# Designing a nanobody against an N1R/p28-like protein

Target, an N1R/p28-like protein from Entomopoxvirinae (possibly a single domain): MRIENINEDFTKSDLKYSIITFVSSDFIMCKDTFLMYIKKKYNSIKELKKQKKKSGEVAYINKNNKYIFYIIIADYIENNVNILNILKAICDLKKLIEYLKITDIMSSRLHINNVYKDTKIIYDYFKEIMPDNLNLYLLS

Starting nanobody, numbered sequentially along the chain: QVQLVESGGGLVQPRGSLRLSCAASGFTFSGYFASWYRQAPGKEREMVSTILKSGKTINYSDSVKGRFTISRDNAKNTVYLHMNSLKPEDTAVYYCNAFDGGREPWGQGTQVTVSS

Folding the sequences together gives this model.
């Protein structure tokens, strides 16, 4: 897996690759500017809730062969994040990435840095678990 | 008959050392992510250390970094937690966990008590 920082604001990007986000299963996004932007742009909360995914799982939507992944790391936005559920959800994402034959994904660096108190663990899990040919682009 | 059994807990003085062992039976650790968790009375279970399948990716909580070392021995089908410079706040039940993307066995736990 390659991880590349892109010096581009996510509000100015064409967002051409599939997107990954980290969320709670209640889909409350009001404290994260990247999540709010993705919510406004793709407006899929009803479809996501119908998937009935829990902490440790991944919900997603398909917009013309572009996928928006919602990696579920807590049941409620106020819950403490359990690192085992992050590991489970990243393993679930790997299965989807391989099944859908995705080679390029993108997200916000600041959004990912807010997922867990030790941000190094998140990147270590991605590098260990994800396919070698996967590229992750991190926007500002 | 998938089982994890922790051992090596006990009473130890501050600044002392212990080695915890987690022996797997009914499955092979080499295909699993392995972790140590701990739970102090009245507190939530917290991650202590994780060693991923490659054995090259190792993570520690900030509270134990530099004092604890996780390792694995595939020949003995065992994961270890070497605990040095122990403090009273390290007092907890320590649990071993494994995960392969589907199965998630847990041990029964071993008590570590750090007291003068």
């Amino acid at each position: 897996m390659r991880i590349e920082n892109i010096n581009e604001d996510f509000t100015k990007s064409d967002l051409k690759y599939s997107i990954i986000t980290f969320v709670s299963s209640d889909f409350i996004m009001c404290k994260d500017t990247f999540l709010m932007y993705i919510k406004k742009k793709y407006n899929s909360i009803k479809e996501l809730k119908k998937q009935k995914k829990k902490s440790g799982e991944v919900a997603y939507i398909n917009k013309n062969n572009k996928y928006i992944f919602y990696i579920i790391i807590a049941d409620y936005i106020e819950n403490n994040v359990n690192i085992l559920n992050i590991l489970k959800a990243i393993c679930d994402l790997k299965k989807l990435i391989e099944y859908l034959k995705i080679t390029d994904i993108m997200s916000s660096r600041l959004h990912i840095n807010n997922v867990y108190k030790d941000t190094k663990i998140i990147y270590d899990y991605f590098k260990e678990i994800m396919p070698d040919n996967l590229n992750l682009y991190l926007l500002s | 008959q998938v089982q994890l059994v922790e051992s090596g807990g006990g009473l130890v003085q501050p600044r002392g050392s212990l080695r915890l062992s987690c022996a797997a039976s009914g499955f092979t650790f080499s295909g699993y992510f392995a972790s140590w968790y701990r739970q102090a009375p009245g507190k939530e279970r917290e991650m202590v250390s994780t060693i991923l399948k490659s054995g090259k990716t190792i993570n520690y909580s900030d509270s134990v970094k530099g004092r604890f070392t996780i390792s694995r021995d595939n020949a003995k089908n065992t994961v270890y937690l070497h605990m040095n410079s122990l403090k009273p706040e390290d007092t907890a039940v320590y649990y071993c966990n494994a995960f392969d993307g589907g199965r998630e066995p847990w041990g029964q736990g071993t008590q570590v008590t750090v007291s003068s």

All structures and binding effects here were computed, not measured, and may be mistaken.

## Design 1

The binder's Thr57, in CDR2, was mutated to Pro. The threonine had touched target Asp124 and hydrogen-bonded to Glu128. The short version: likely worse binding than the reference, the starting nanobody. The pose shifted and Pro57 made no lasting contact, perhaps because proline lacks a hydroxyl and constrains the backbone.

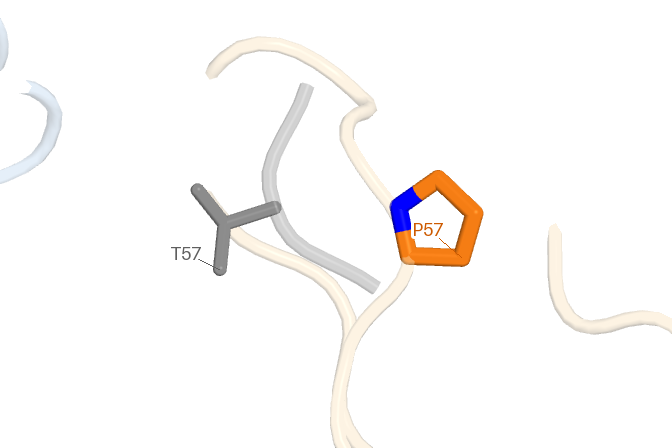
Thr57 to Pro, with the old binder overlaid on the new pose (old side chain gray, new orange); target residues, blue in close-ups, are too distant to appear. These views use one predicted model apiece and draw its polar contacts as dashes; the description keeps to bonds found in a majority of the models.

## Design 2

Leu52 to Trp was combined with Thr57 to Pro, both in CDR2. Leu52 had rested against target Tyr125 and Glu128. With this pair, predicted binding came out far weaker than for the reference. No reliable pose emerged, leaving the tryptophan's role unclear.

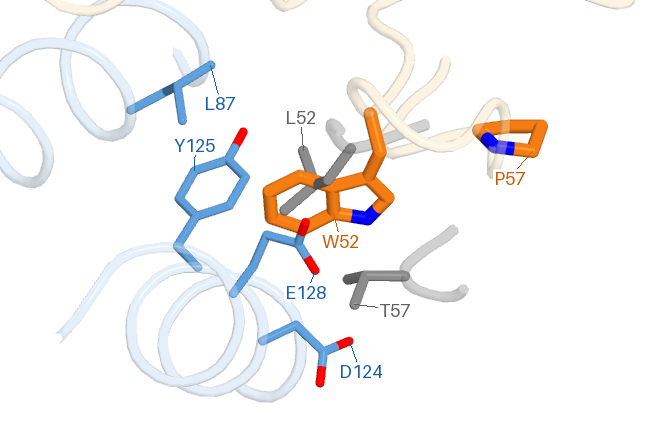
Leu52 to Trp and Thr57 to Pro, with target Leu87, Asp124, Tyr125 and Glu128.

## Design 3

Leu52, beside target Tyr125 and Glu128, was mutated to Met. The binder was expected to grip about as tightly as the reference. Methionine kept both contacts, plausibly because it is similarly sized and nonpolar. Binder Asp62 gained a salt bridge to target Lys117, without evident benefit.

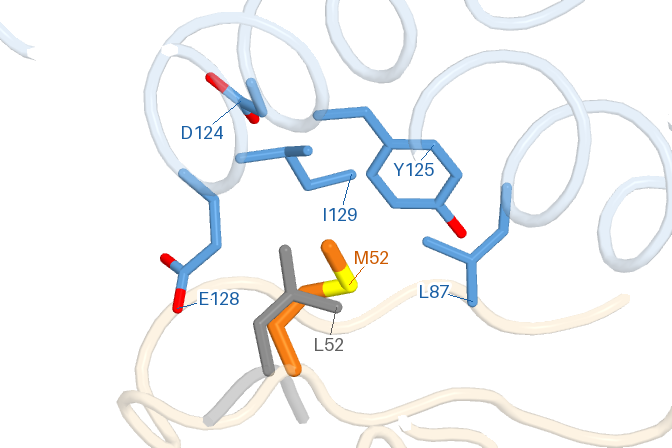
Leu52 to Met, with target Leu87, Tyr125 and Glu128.

## Design 4

Leu52 to Lys placed a positive charge where leucine had met target Tyr125 and Glu128. The modelled interaction was severely undermined, and no trustworthy pose was found. Despite the nearby glutamate, burying a charge against the tyrosine may have been too costly.

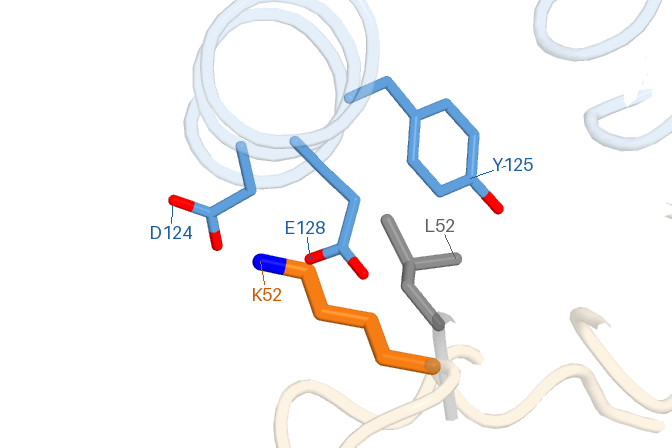
Leu52 to Lys, with target Asp124, Tyr125 and Glu128.

## Design 5

Asn59, a CDR2 residue touching target Ile121, was mutated to Leu. In summary, this was a predicted improvement, and it became the reference. Leucine reached target Ile83, Tyr116 and Asp118 as well as Ile121, so broader nonpolar packing probably helped. Binder Tyr37 also gained a hydrogen bond to target Asn82.

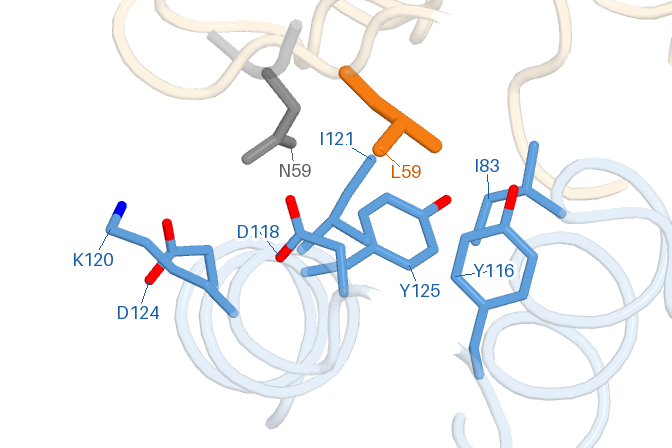
Asn59 to Leu, with target Ile83, Tyr116, Asp118 and Ile121.

## Design 6

Ser54 to Arg changed a CDR2 residue whose backbone hydrogen-bonded to target Glu128. The computed call: binding was sharply down. That bond survived, but arginine formed no salt bridge, and binder Leu52 lost target Ile121. The bulk may have disturbed the loop, though the contacts hardly explain so large a drop.

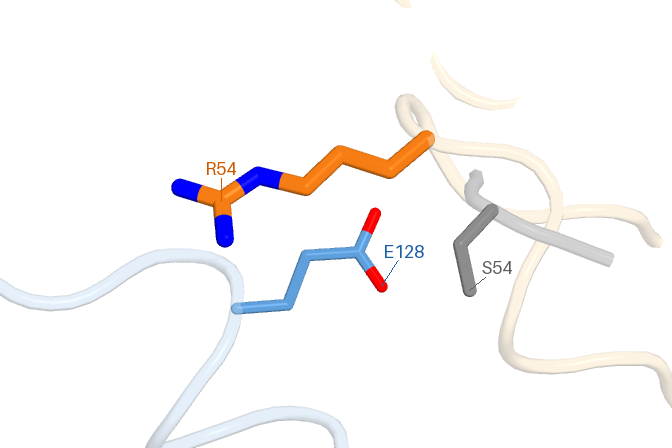
Ser54 to Arg, with target Glu128.

## Design 7

Gly31 to Ile, in CDR1, was paired with Leu59 back to Asn. Gly31 had made no stable contact, while Leu59 had touched target Ile83, Tyr116, Asp118 and Ile121. In short, binding was likely better, and this became the reference.

Asn59 now hydrogen-bonded to target Asp118, and binder Tyr32 settled against target Cys91. Only Ile31 distinguished this design from the start, so it accounted for the predicted gain over that sequence. Yet it made no stable contact itself. Replacing a flexible glycine may have helped shape CDR1.

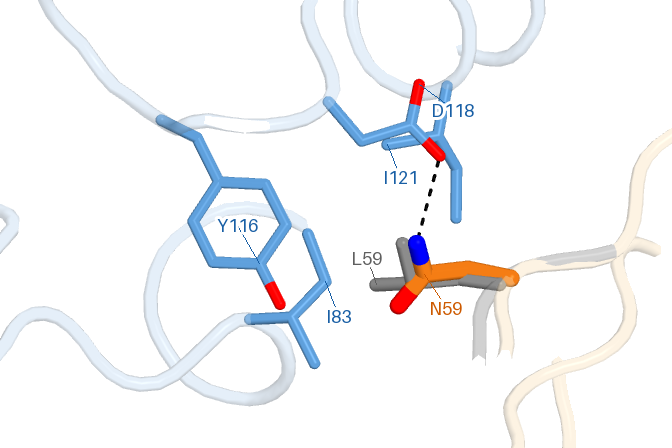
Leu59 to Asn, with target Ile83, Tyr116, Asp118 and Ile121.

## Design 8

Gly101, in CDR3, was mutated to Leu. Its backbone had hydrogen-bonded to target Lys95. With leucine, predicted binding came out weaker than for the reference. The side chain touched target Cys91, Lys94 and Lys95, but the hydrogen bond disappeared, as did binder Tyr32's contact with Cys91. Glycine may permit a backbone shape that leucine resists.

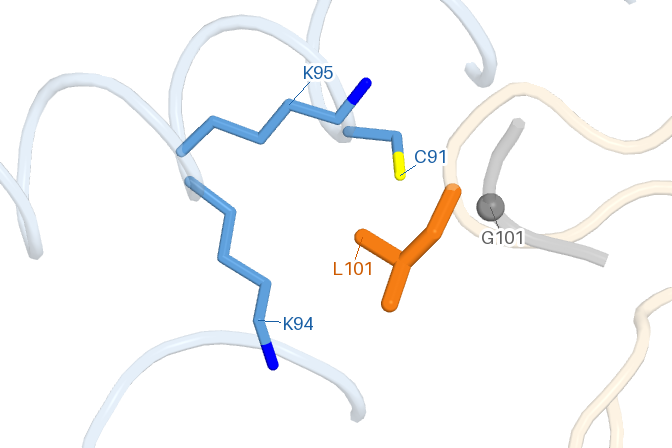
Gly101 to Leu, with target Cys91, Lys94 and Lys95.

## Design 9

Leu52 to Ile was combined with Gly102 to Met in CDR3. In the reference, Leu52 contacted target Ile121, Asp124, Tyr125 and Glu128, while Gly102 only grazed Lys95. The binder was expected to grip far more loosely. Ile52 kept only Tyr125 and Glu128, and Met102 found no steady partner. Isoleucine's branching near the backbone or the lost glycine could have been responsible.

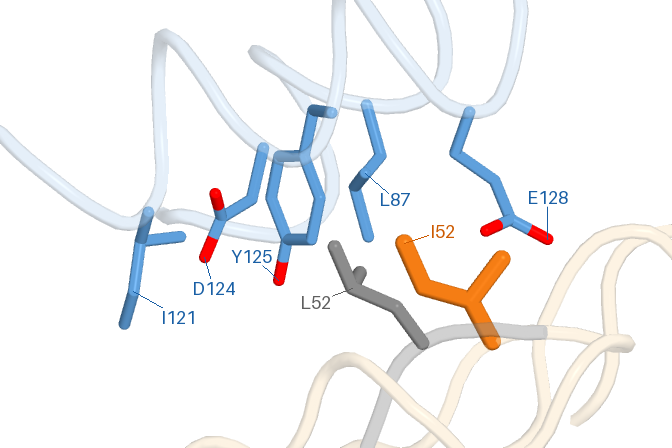
Leu52 to Ile, with target Ile121, Asp124, Tyr125 and Glu128.

## Design 10

Asn97, a CDR3 residue that just brushed target Leu84, was mutated to Phe. The modelled interaction was preserved at about the reference level. The ring packed against Leu84 while binder Glu104 lost that contact, so one may simply have replaced the other. Asn97 was kept.

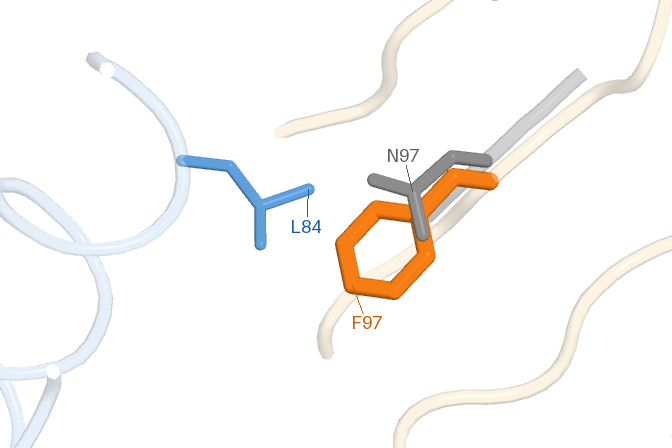
Asn97 to Phe, with target Leu84.

## Design 11

Thr57 was mutated to Ser. In the reference, threonine touched target Ile121 and Asp124 and hydrogen-bonded to the latter. In summary, the change was predicted to be neutral, and Thr57 stayed. Serine lost Ile121 but kept both interactions with Asp124. Together with the proline result, this suggested that the hydroxyl mattered more than the methyl group.

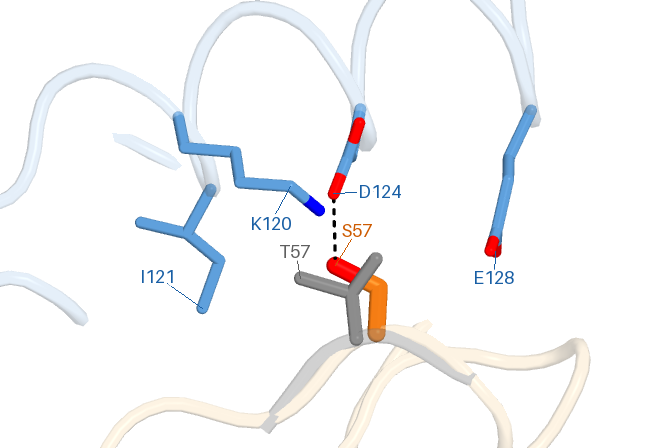
Thr57 to Ser, with target Ile121, Asp124 and Glu128.

## Design 12

Phe33 to Ile in CDR1 accompanied Phe99 to Trp in CDR3. Phe33 had lain against target Leu84, Leu87 and Tyr125, and Phe99 against Lys88 and Cys91. The computed call: binding was down steeply. Trp99 kept its partners, but Ile33 reached only Leu87. Losing the ring across this nonpolar patch was a plausible cause, although neither mutation was tested alone.

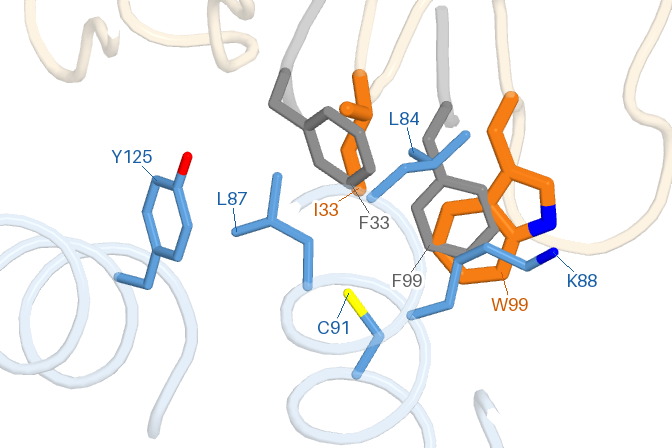
Phe33 to Ile and Phe99 to Trp, with target Leu84, Leu87, Lys88, Cys91 and Tyr125.

## Design 13

Leu52 to Trp was made on its own, replacing the leucine that touched target Ile121, Asp124, Tyr125 and Glu128. The short version: likely much worse binding. Tryptophan traded Ile121 and Asp124 for Leu87 and Ile129, while binder Tyr32, Phe33 and Tyr37 each lost a contact. The large ring probably disturbed how the surrounding residues sat.

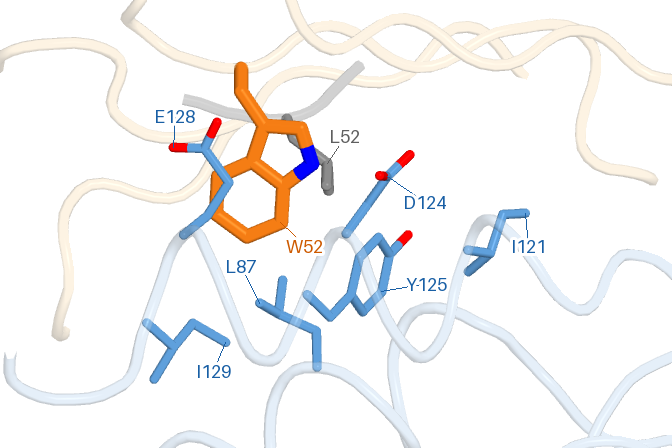
Leu52 to Trp, with target Leu87, Ile121, Asp124, Tyr125, Glu128 and Ile129.

## Design 14

Glu104, in CDR3, was mutated to Leu. The glutamate had touched target Leu84 and Lys88 and formed a salt bridge with that lysine. With leucine, predicted binding came out far weaker than for the reference. Leu104 held no lasting contact, and the hydrogen bonds from binder Tyr37 and Asn59 vanished. The charge pair appeared to anchor the wider interface.

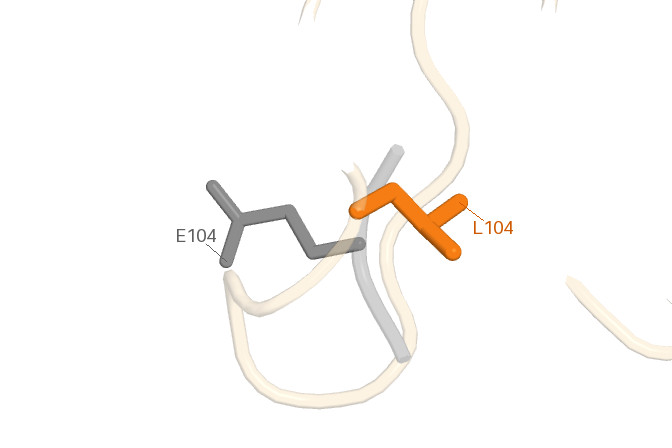
Glu104 to Leu, with the old binder overlaid on the new pose and no target residue near enough to draw.

## Design 15

Thr50 to Tyr in CDR2 was paired with Phe99 to Met. Thr50 had only skimmed target Ile83, Leu87 and Ile121, while Phe99 had contacted Lys88 and Cys91. The binder was expected to hold on far more loosely than the reference.

Tyr50 touched target Ile121, which binder Leu52 lost. Met99 kept Lys88 and exchanged Cys91 for Leu84 and Leu87. Crowding at position 50 or a poorer fit at 99 could each have contributed.

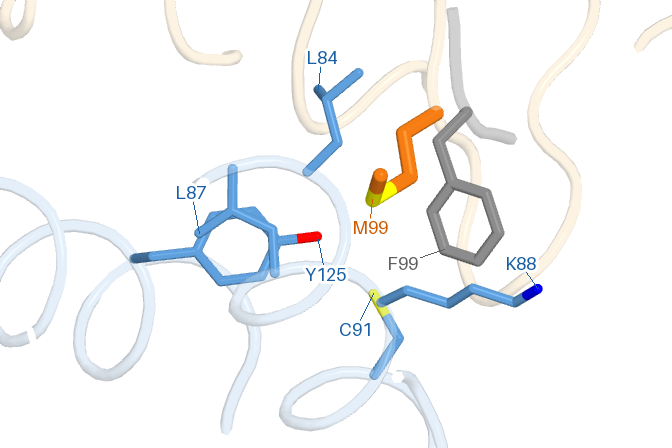
Phe99 to Met, with target Leu84, Leu87, Lys88 and Cys91.

## What this target wants from a binder

Design 7 was the best overall. It differed from the start only by Gly31 to Ile, had a confidently modelled interface, and was predicted to bind far better.

Final sequence: QVQLVESGGGLVQPRGSLRLSCAASGFTFSIYFASWYRQAPGKEREMVSTILKSGKTINYSDSVKGRFTISRDNAKNTVYLHMNSLKPEDTAVYYCNAFDGGREPWGQGTQVTVSS

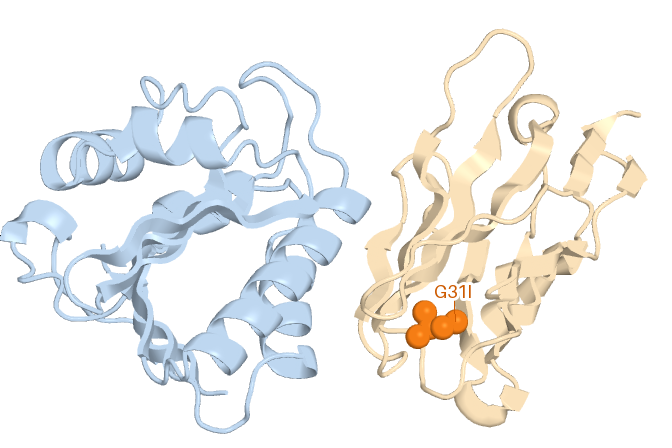
The final complex, with the target pale blue, the binder pale orange and the changed side chain, Ile31, as orange spheres.

The predictions favored a nonpolar core on the target's helices. Binder Phe33 covered target Leu84, Leu87 and Tyr125, Phe99 met Lys88 and Cys91, and Tyr32 also touched Cys91. The case for keeping both phenylalanines rested on paired mutations. Position 52 suited a medium-sized nonpolar side chain, Leu or Met, against target Tyr125 and Glu128.

Around this core, the predictions favored an acid at binder position 104 for target Lys88, a small hydroxyl-bearing residue at 57 for Asp124, Ser54 beside Glu128, and Gly101 for its backbone bond to Lys95. Ile31 apparently helped indirectly. At 59, Leu beat Asn when Gly31 was present, but it was never tried with Ile31.

The predictions argued against Trp or Lys at binder position 52, Arg at 54, Pro at 57, and Leu at 101 or 104. Added bulk often cost existing contacts, so a new contact alone was a poor guide to a better design.